The target is bacterial ribosome-binding factor A.

Target sequence: MSERMRRVNEAVRSVVADALGDLQDPRIGLVTVTGVKITPDLREGKVFVSVLGNEKKRRASLAGLESATGFVQARLGRDLRLRRTPALTFEYDPSVEHGVHMSKLIEQLDPGPAPEPDDDEQTG

Starting nanobody, numbered sequentially along the chain, as is the target: EVQLVESGGGLVQAGESLRLSCAASGSISNLYWAGWYRQPPGKQREGVAAIWADGEIDYAESVKGRFAISKANAKNTVYLQMNSLRPEDTAVYYCKVFLRSGTYWGQGTQVTVSS

Structure prediction before any mutation:
């Protein structure tokens, strides 16, 4: 990943985290942004989140976040002057539930496939 | 509009305790949930604890067993008791209250834990 894309991911993560704090949907609980992966062409982005609570609260929060995508994208376009505003999707980050450093520990002992094989941009 | 004022932060040694308060200028009896976030130096804001309208409570894994969230509706106040503090708990702590009238944030209170 280029240094440019690293900076883009960090800038987007910051704006998205701020925007999520302003949401008014009662389905959305206490959500933390754990990572962002924007494609180099800036067309798409994945926002990884953790949610305090059980599976019911997690599903409700993700449904509310999905409904808020337009609000978040508008905030992103207003606050960052990217060539293109990425289309965002929100995904649950299970690594927080299984321990803060499970992926790091596995990487040290066996650097093979990660527990989250489809989302390698977060855990490196 | 409701205003939230956090207090109780400060500088403490590792192993000590602090109690944060978040006083609301209006009623919190009709909340959807209330909670605490923290922002460590140079890091993104992260969720710490939530208390729900039905009294259910959830914690981030890193603080379970050490922190306790509570609320006193009669005082319009949300609390965070923080025991066995560690240097990694150093952060600005923010209260958030989600009421039927809207979402409200405090301005934050600094907690610094030295080793």
């Amino acid at each position: 990943m280029s240094e440019r894309m690293r900076r883009v991911n960090e800038a987007v993560r910051s704006v998205v985290a701020d925007a999520l704090g302003d949401l008014q949907d009662p389905r959305i609980g206490l959500v933390t942004v754990t990572g962002v992966k924007i494609t180099p062409d800036l067309r798409e982005g994945k926002v990884f989140v953790s949610v305090l609570g059980n599976e019911k609260k997690r599903r409700a929060s993700l449904a509310g976040l999905e409904s808020a995508t337009g609000f978040v994208q508008a905030r992103l376009g207003r606050d960052l002057r990217l060539r293109r505003t990425p289309a965002l999707t929100f995904e649950y980050d299970p690594s927080v539930e299984h321990g803060v450093h499970m992926s790091k520990l596995i990487e040290q002992l066996d650097p093979g496939p990660a527990p989250e094989p489809d989302d390698d941009e977060q855990t490196g | 509009e409701v205003q939230l004022v956090e207090s109780g932060g400060g500088l403490v040694q590792a192993g000590e305790s602090l109690r944060l308060s978040c006083a609301a200028s209006g009623s919190i009896s009709n909340l959807y949930w209330a909670g605490w976030y923290r922002q460590p130096p140079g890091k993104q804001r992260e969720g710490v604890a939530a208390i729900w309208a039905d009294g259910e409570i959830d914690y981030a894994e890193s603080v379970k067993g050490r922190f306790a969230i509570s609320k006193a509706n009669a005082k319009n106040t949300v609390y965070l008791q923080m025991n066995s503090l560690r240097p990694e708990d150093t952060a600005v702590y923010y209260c958030k209250v989600f009421l039927r009238s809207g979402t409200y944030w405090g301005q934050g209170t600094q907690v610094t834990v030295s080793s």

All structures and outcomes here are predictions from a structural model, plausible but untested by experiment.

## Thr103Leu

The first mutant, Thr103Leu in the nanobody's CDR3, ranked lower than the starting design. Threonine had made a hydrogen bond to the backbone of target Leu23. Leucine, which has no hydroxyl, rested against target Asp22 instead, and the binder shifted. The new packing apparently did not make up for what was lost, so the starting design remained the current lead.

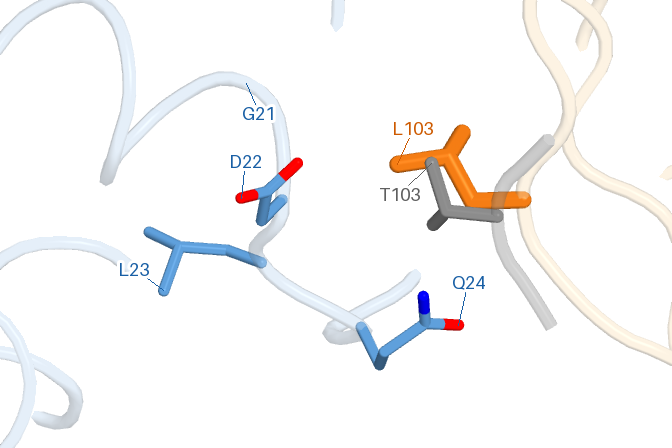
Thr103Leu beside target Gly21 to Gln24, with the old side chain in gray, the new one in orange and target residues in blue. In every panel, a dashed line is a polar contact in that particular model; a bond that most other predictions lack is treated as absent in the text.

## Trp33His

Substituting Trp33His in CDR1 left the ranking about where it was. Tryptophan had hydrogen-bonded to the backbone of target Ile28 and lain against Gly29 and Leu30, whereas histidine kept only Gly29. The binder also moved, and its Lys96 lost a hydrogen bond to the backbone of target Gly21. These losses cost surprisingly little, but the substitution was not kept.

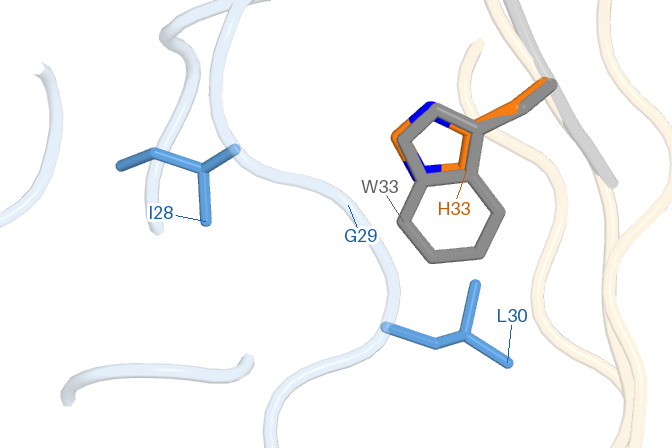
Trp33His near target Ile28, Gly29 and Leu30, with the old binder overlaid on the new pose.

## Phe98Leu and Thr103Val

Together, the CDR3 substitutions Phe98Leu and Thr103Val were predicted to stabilize the complex, and this mutant became the current lead. Phenylalanine had covered target Gln24, Asp25 and Pro26; leucine retained Gln24 and Pro26. Valine exchanged threonine's hydrogen bond to target Leu23 for packing against Asp22 and Gln24. As the binder repositioned, its Lys96 lost the bond to target Gly21.

Compact aliphatic side chains may fit this target loop well enough to outweigh the missing hydrogen bonds, though neither substitution can be credited alone.

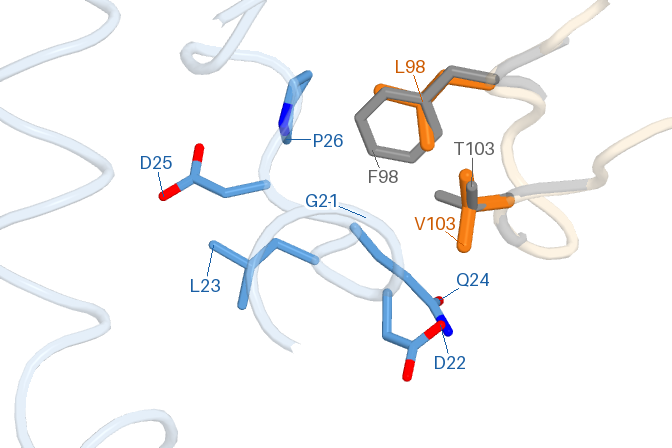
Phe98Leu and Thr103Val along target Gly21 to Pro26, with the old binder overlaid on the new pose.

## Trp52Asp and Val103Ala

Pairing Trp52Asp in CDR2 with Val103Ala in CDR3 made no real difference to the ranking, and the current lead stayed. Tryptophan's packing against target Gly29 and Lys57 gave way to a salt bridge with Lys57. Alanine only grazed the stretch where valine had sat. Binder Lys96 regained its bond to target Gly21, while binder Leu98 slipped off target Pro26. Polar gains may have offset the lost packing.

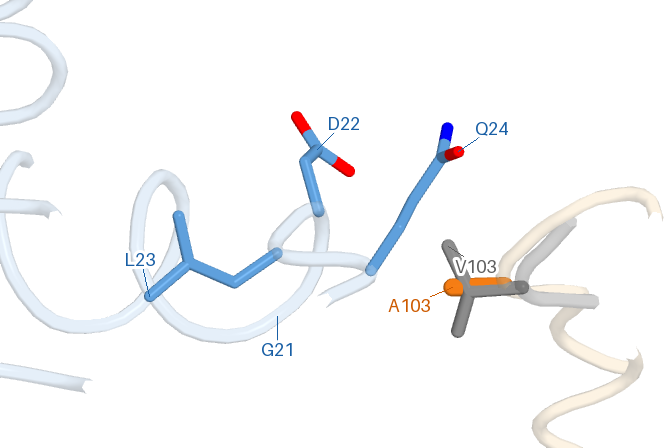
Val103Ala beside target Gly21, Asp22, Leu23 and Gln24.

## Leu98Pro

The CDR3 mutant Leu98Pro ranked far lower than the current lead. Where leucine had met target Gln24 and Pro26, proline found no lasting contact. The binder moved, and its Val103 came away from target Asp22. Proline has little reach and restricts the backbone, so it may have both emptied the site and distorted CDR3.

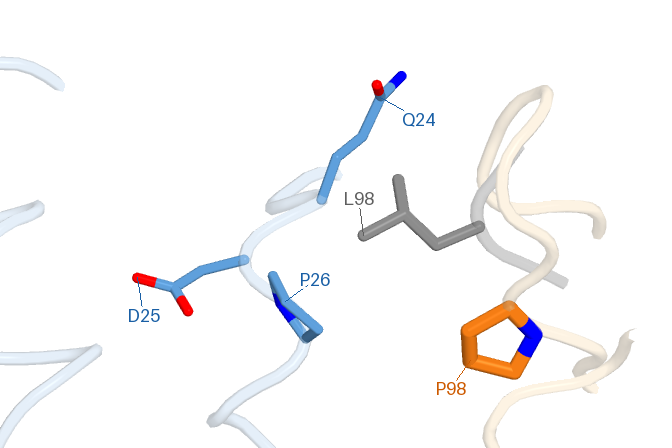
Leu98Pro opposite target Gln24, Asp25 and Pro26.

## Gly35Thr and Asp58Asn

Gly35Thr in CDR1, combined with Asp58Asn in CDR2, was predicted to destabilize the complex greatly. Asparagine preserved aspartate's packing against target Leu52 and Gly53 but, being neutral, lost the salt bridge to Lys57. Threonine pressed against target Leu30, which glycine had hardly reached.

In the altered pose, binder Trp33 left target Leu30, packed against Ile28 and bonded to the Pro26 backbone, while binder Tyr37 gained a bond to the backbone of target Gly29. Despite these additions, the missing charge, crowding at position 35, or both probably dominated.

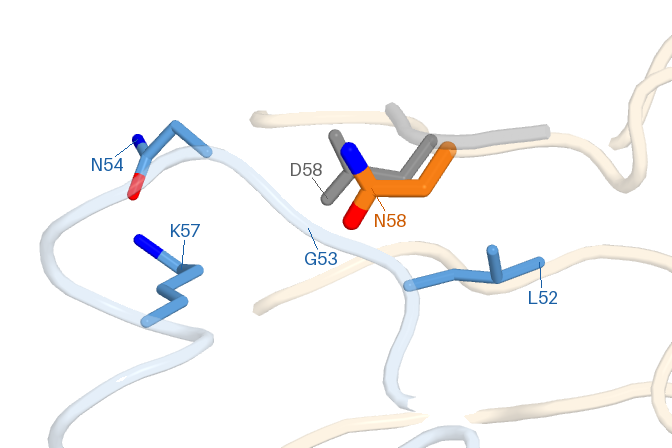
Asp58Asn among target Leu52, Gly53, Asn54 and Lys57.

## Trp33His on a different background

Trp33His, now made alongside Leu98 and Val103, ranked higher and was carried forward into the current lead. Tryptophan had bonded to the backbone of target Ile28 and packed against Gly29 and Leu30, while histidine merely brushed that loop, so the contacts do not explain the gain. The same substitution had been neutral in the starting design, which suggests that its value depended on the changed CDR3 or the pose that came with it.

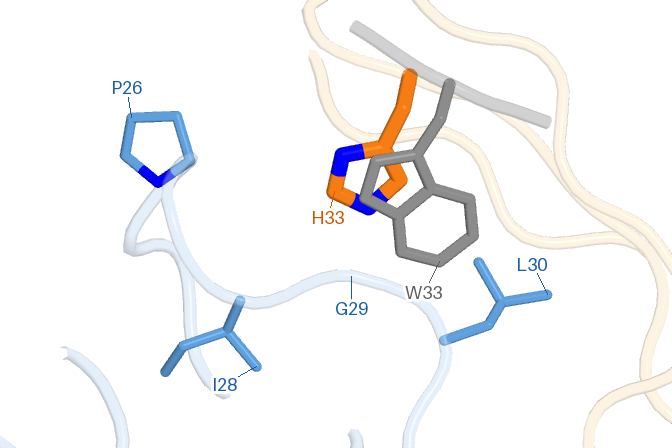
Trp33His near target Pro26, Ile28, Gly29 and Leu30.

## Tyr32Pro and Asp58Thr

A mutant carrying Tyr32Pro in CDR1 and Asp58Thr in CDR2 ranked much lower. Proline still met target Pro26, and threonine still met Leu52 and Gly53, but the salt bridge from position 58 to target Lys57 was gone. The binder resettled, with its His33 against target Gly29, its Asp54 paired with target Lys57 and its Glu56 bonded to the backbone of target Asn54. Losing Asp58 was again a plausible cause, although proline could also have strained CDR1.

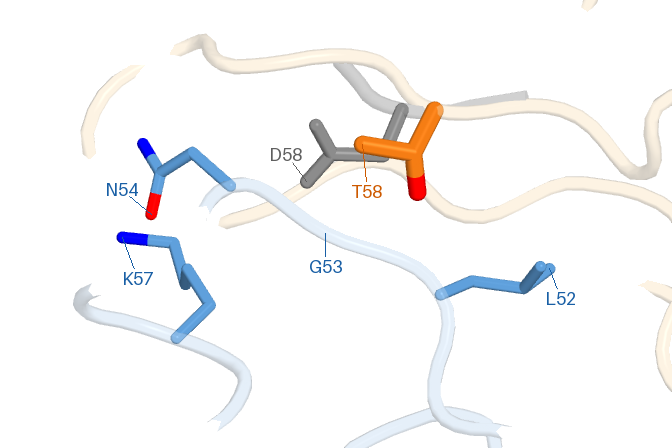
Asp58Thr beside target Leu52, Gly53, Asn54 and Lys57.

## Lys96Val and Leu98Glu

With Lys96Val and Leu98Glu in CDR3, the design ranked far below the current lead. The mutant could not be placed reliably on the target, so its contacts are unknown. Beforehand, lysine had only skimmed target Gly21 and Gly29, while leucine had packed against Gln24 and Pro26. Removing a positive charge and adding a negative one may have been unfavorable near target Asp22 and Asp25.

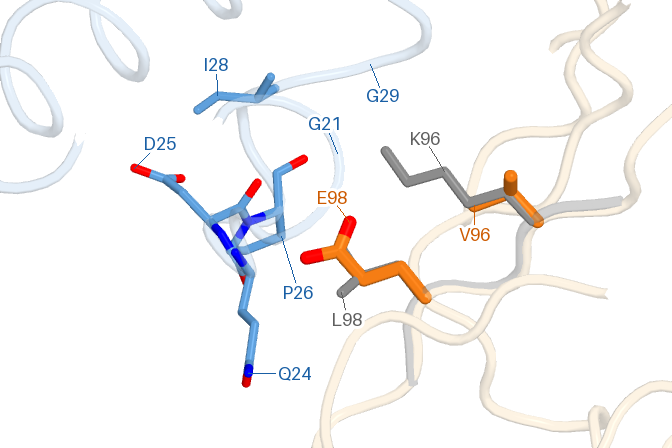
Lys96Val and Leu98Glu overlaid on the earlier pose, near target Gly21, Gln24 to Pro26, Ile28 and Gly29.

## Trp52Asn and Asp58Val

A large destabilization was predicted for the CDR2 pair Trp52Asn and Asp58Val. Here too, no trustworthy binding arrangement emerged. In the current lead, both original residues engaged target Lys57, tryptophan by packing and aspartate by charge, and removing them together may have undone that patch. Each mutant lacking Asp58 had fared badly, but each also carried another substitution.

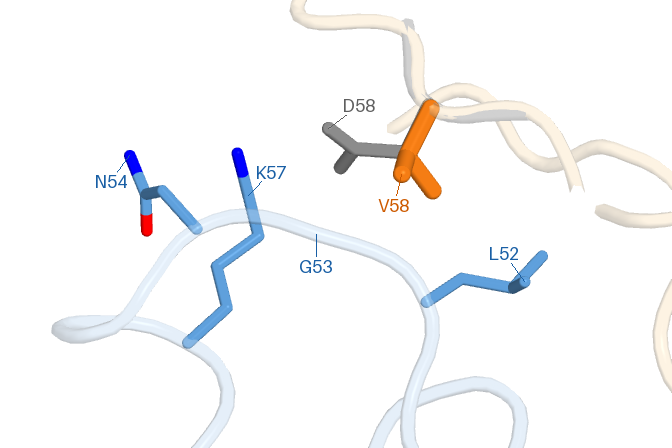
Asp58Val overlaid on the earlier pose, near target Leu52, Gly53, Asn54 and Lys57.

## Tyr32Phe

Tyr32Phe in CDR1 ranked level with the current lead and was not adopted. Although the binder shifted, phenylalanine lay against target Pro26 as tyrosine had. Aromatic rings commonly pack well against proline, and the tyrosine hydroxyl appeared to add little here.

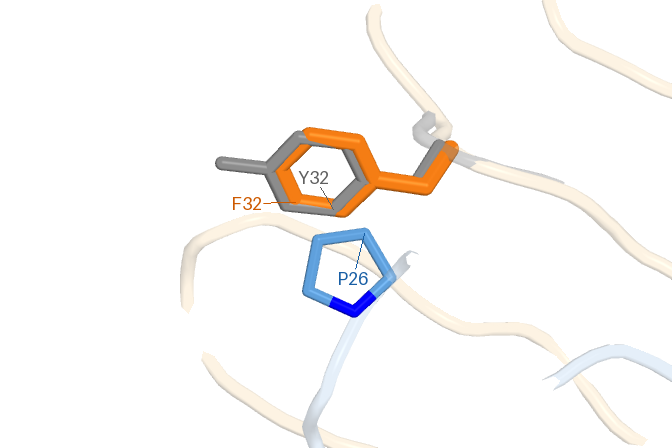
Tyr32Phe next to target Pro26.

## Leu98Ile

The CDR3 substitution Leu98Ile was predicted to destabilize the complex severely. Leucine's packing against target Gln24 and Pro26 dwindled to glancing contact with Gln24 and Ile28. Binder Val103 lost target Asp22, though binder His33 gained target Gly29. Isoleucine matches leucine in size but branches closer to the backbone, so this site seemed to depend on shape as well as hydrophobicity.

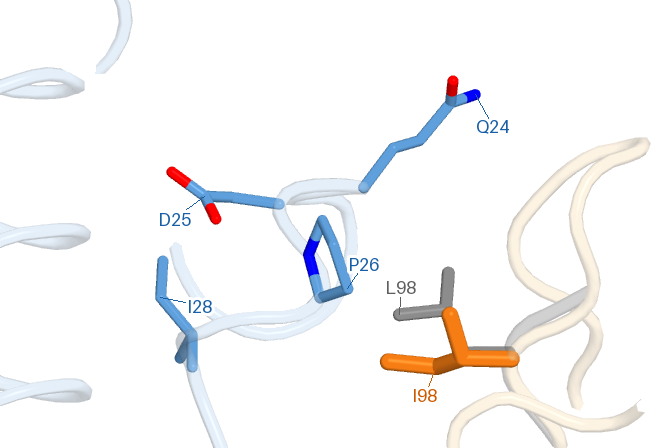
Leu98Ile facing target Gln24, Asp25, Pro26 and Ile28.

## Gly102Ser

The ranking was essentially unchanged by Gly102Ser in CDR3, and the current lead kept its glycine. Both residues made only faint contact with target Gln24. There seemed to be room for a small polar side chain at this edge of the interface, but little for it to do.

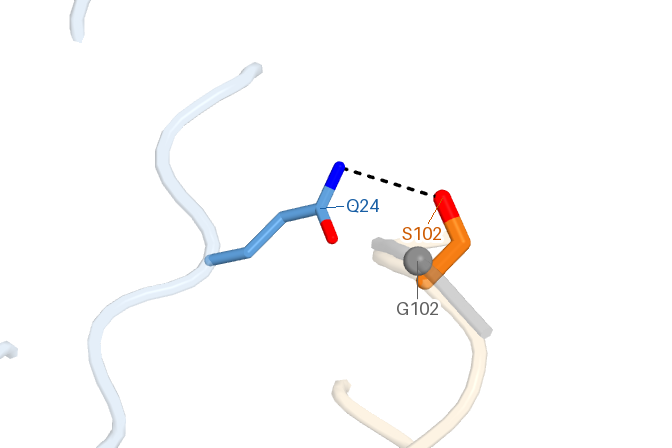
Gly102Ser near target Gln24.

## Ala50Met

Ala50Met in CDR2 was predicted to leave the complex about as stable as before, and it was not retained. Alanine had contacted target Leu30, and the longer methionine reached Gly29 and Leu52 as well. The binder moved, and the salt bridge to target Lys57 passed from binder Asp58 to Asp54. Extra packing may have balanced the rearrangement. The result also suggested that Asp58's own bridge was not indispensable in every setting.

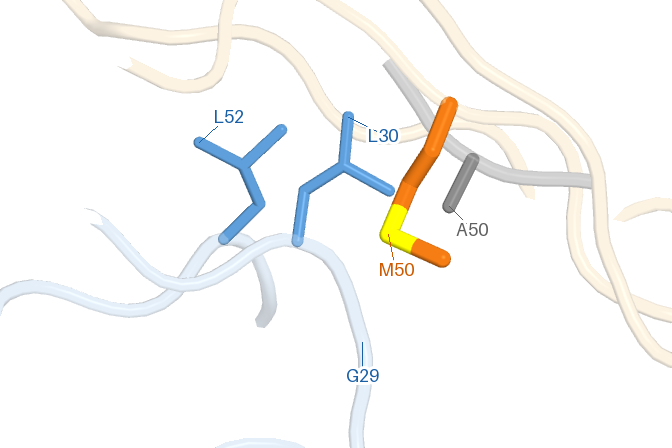
Ala50Met beside target Gly29, Leu30 and Leu52.

## Leu98Asp

Introducing Leu98Asp into CDR3 sent the design far lower in the ranking. Aspartate gave up leucine's packing against target Gln24 and Pro26 and scarcely reached Asp25 and Ile28, while binder Val103 again lost target Asp22. Repulsion from the acidic loop may have contributed. However, uncharged proline and isoleucine had also fared badly, making the loss of leucine's fit the simpler shared explanation.

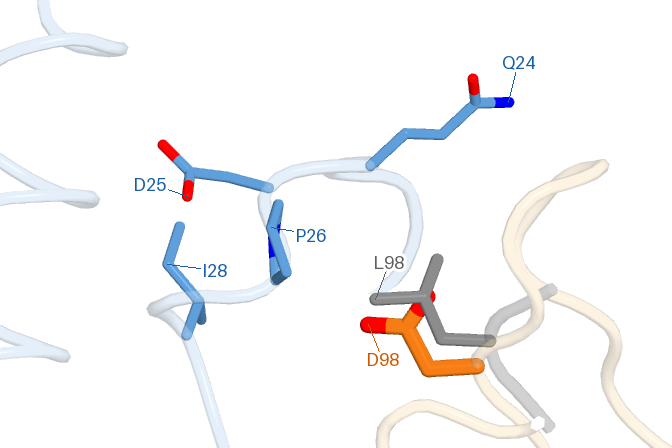
Leu98Asp opposite target Gln24, Asp25, Pro26 and Ile28.

## Gly102Leu

Gly102Leu in CDR3 was predicted to be strongly destabilizing. Like glycine, leucine made only marginal contact with target Gln24, but the neighboring binder residue Val103 lost its packing against target Asp22. Since serine had been tolerated, the likely problem was that a bulky side chain disturbed the loop.

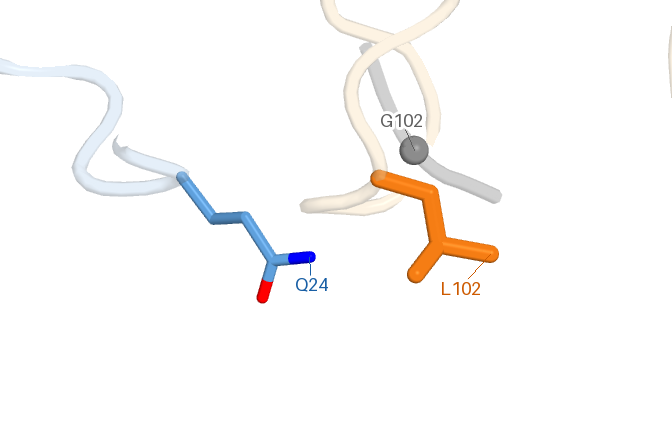
Gly102Leu near target Gln24.

## What the target wants from a binder

The best design overall carried Trp33His, Phe98Leu and Thr103Val. It ranked far higher than the starting nanobody, and its interface was predicted with confidence.

Final sequence: EVQLVESGGGLVQAGESLRLSCAASGSISNLYHAGWYRQPPGKQREGVAAIWADGEIDYAESVKGRFAISKANAKNTVYLQMNSLRPEDTAVYYCKVLLRSGVYWGQGTQVTVSS

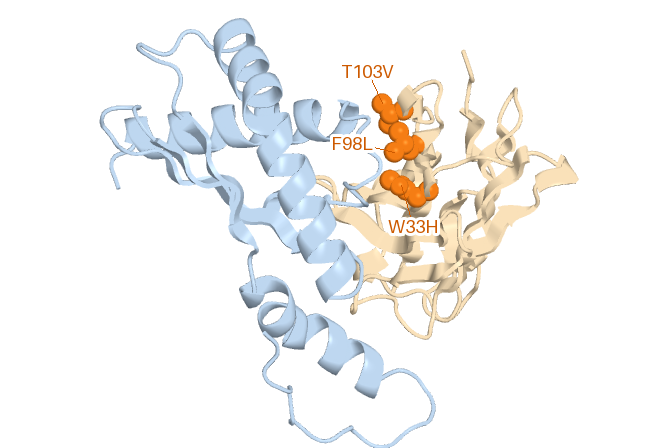
The final complex, with the target in pale blue, the binder in pale orange and the side chains that differ from the start as orange spheres.

Along the target's Gly21 to Pro26 stretch, the predictions favor closely fitting nonpolar side chains: leucine at binder position 98 against Gln24 and Pro26, together with valine at 103 against Asp22 and Gln24. Either tyrosine or phenylalanine at binder position 32 can cover target Pro26. With that CDR3 in place, histidine is favored over tryptophan at 33, despite making less contact.

Around target Lys57, the predictions favor an acidic CDR2. Binder Glu56 and Asp58 supply salt bridges, Trp52 packs alongside, and alanine is sufficient at 50 against target Leu30. The framework completes the modelled interface, with binder Tyr37 on target Leu30 and Val31, binder Gln44 on target Arg13, binder Glu46 and Gly47 on target Thr32, and binder Trp105 on target Gly21. These framework positions were never varied, so their preferences remain unknown.

The predictions argue against proline, isoleucine or aspartate at binder position 98 and against a side chain as bulky as leucine at 102. Less certainly, because the evidence comes from paired substitutions, they also discourage replacing Asp58 with a neutral residue.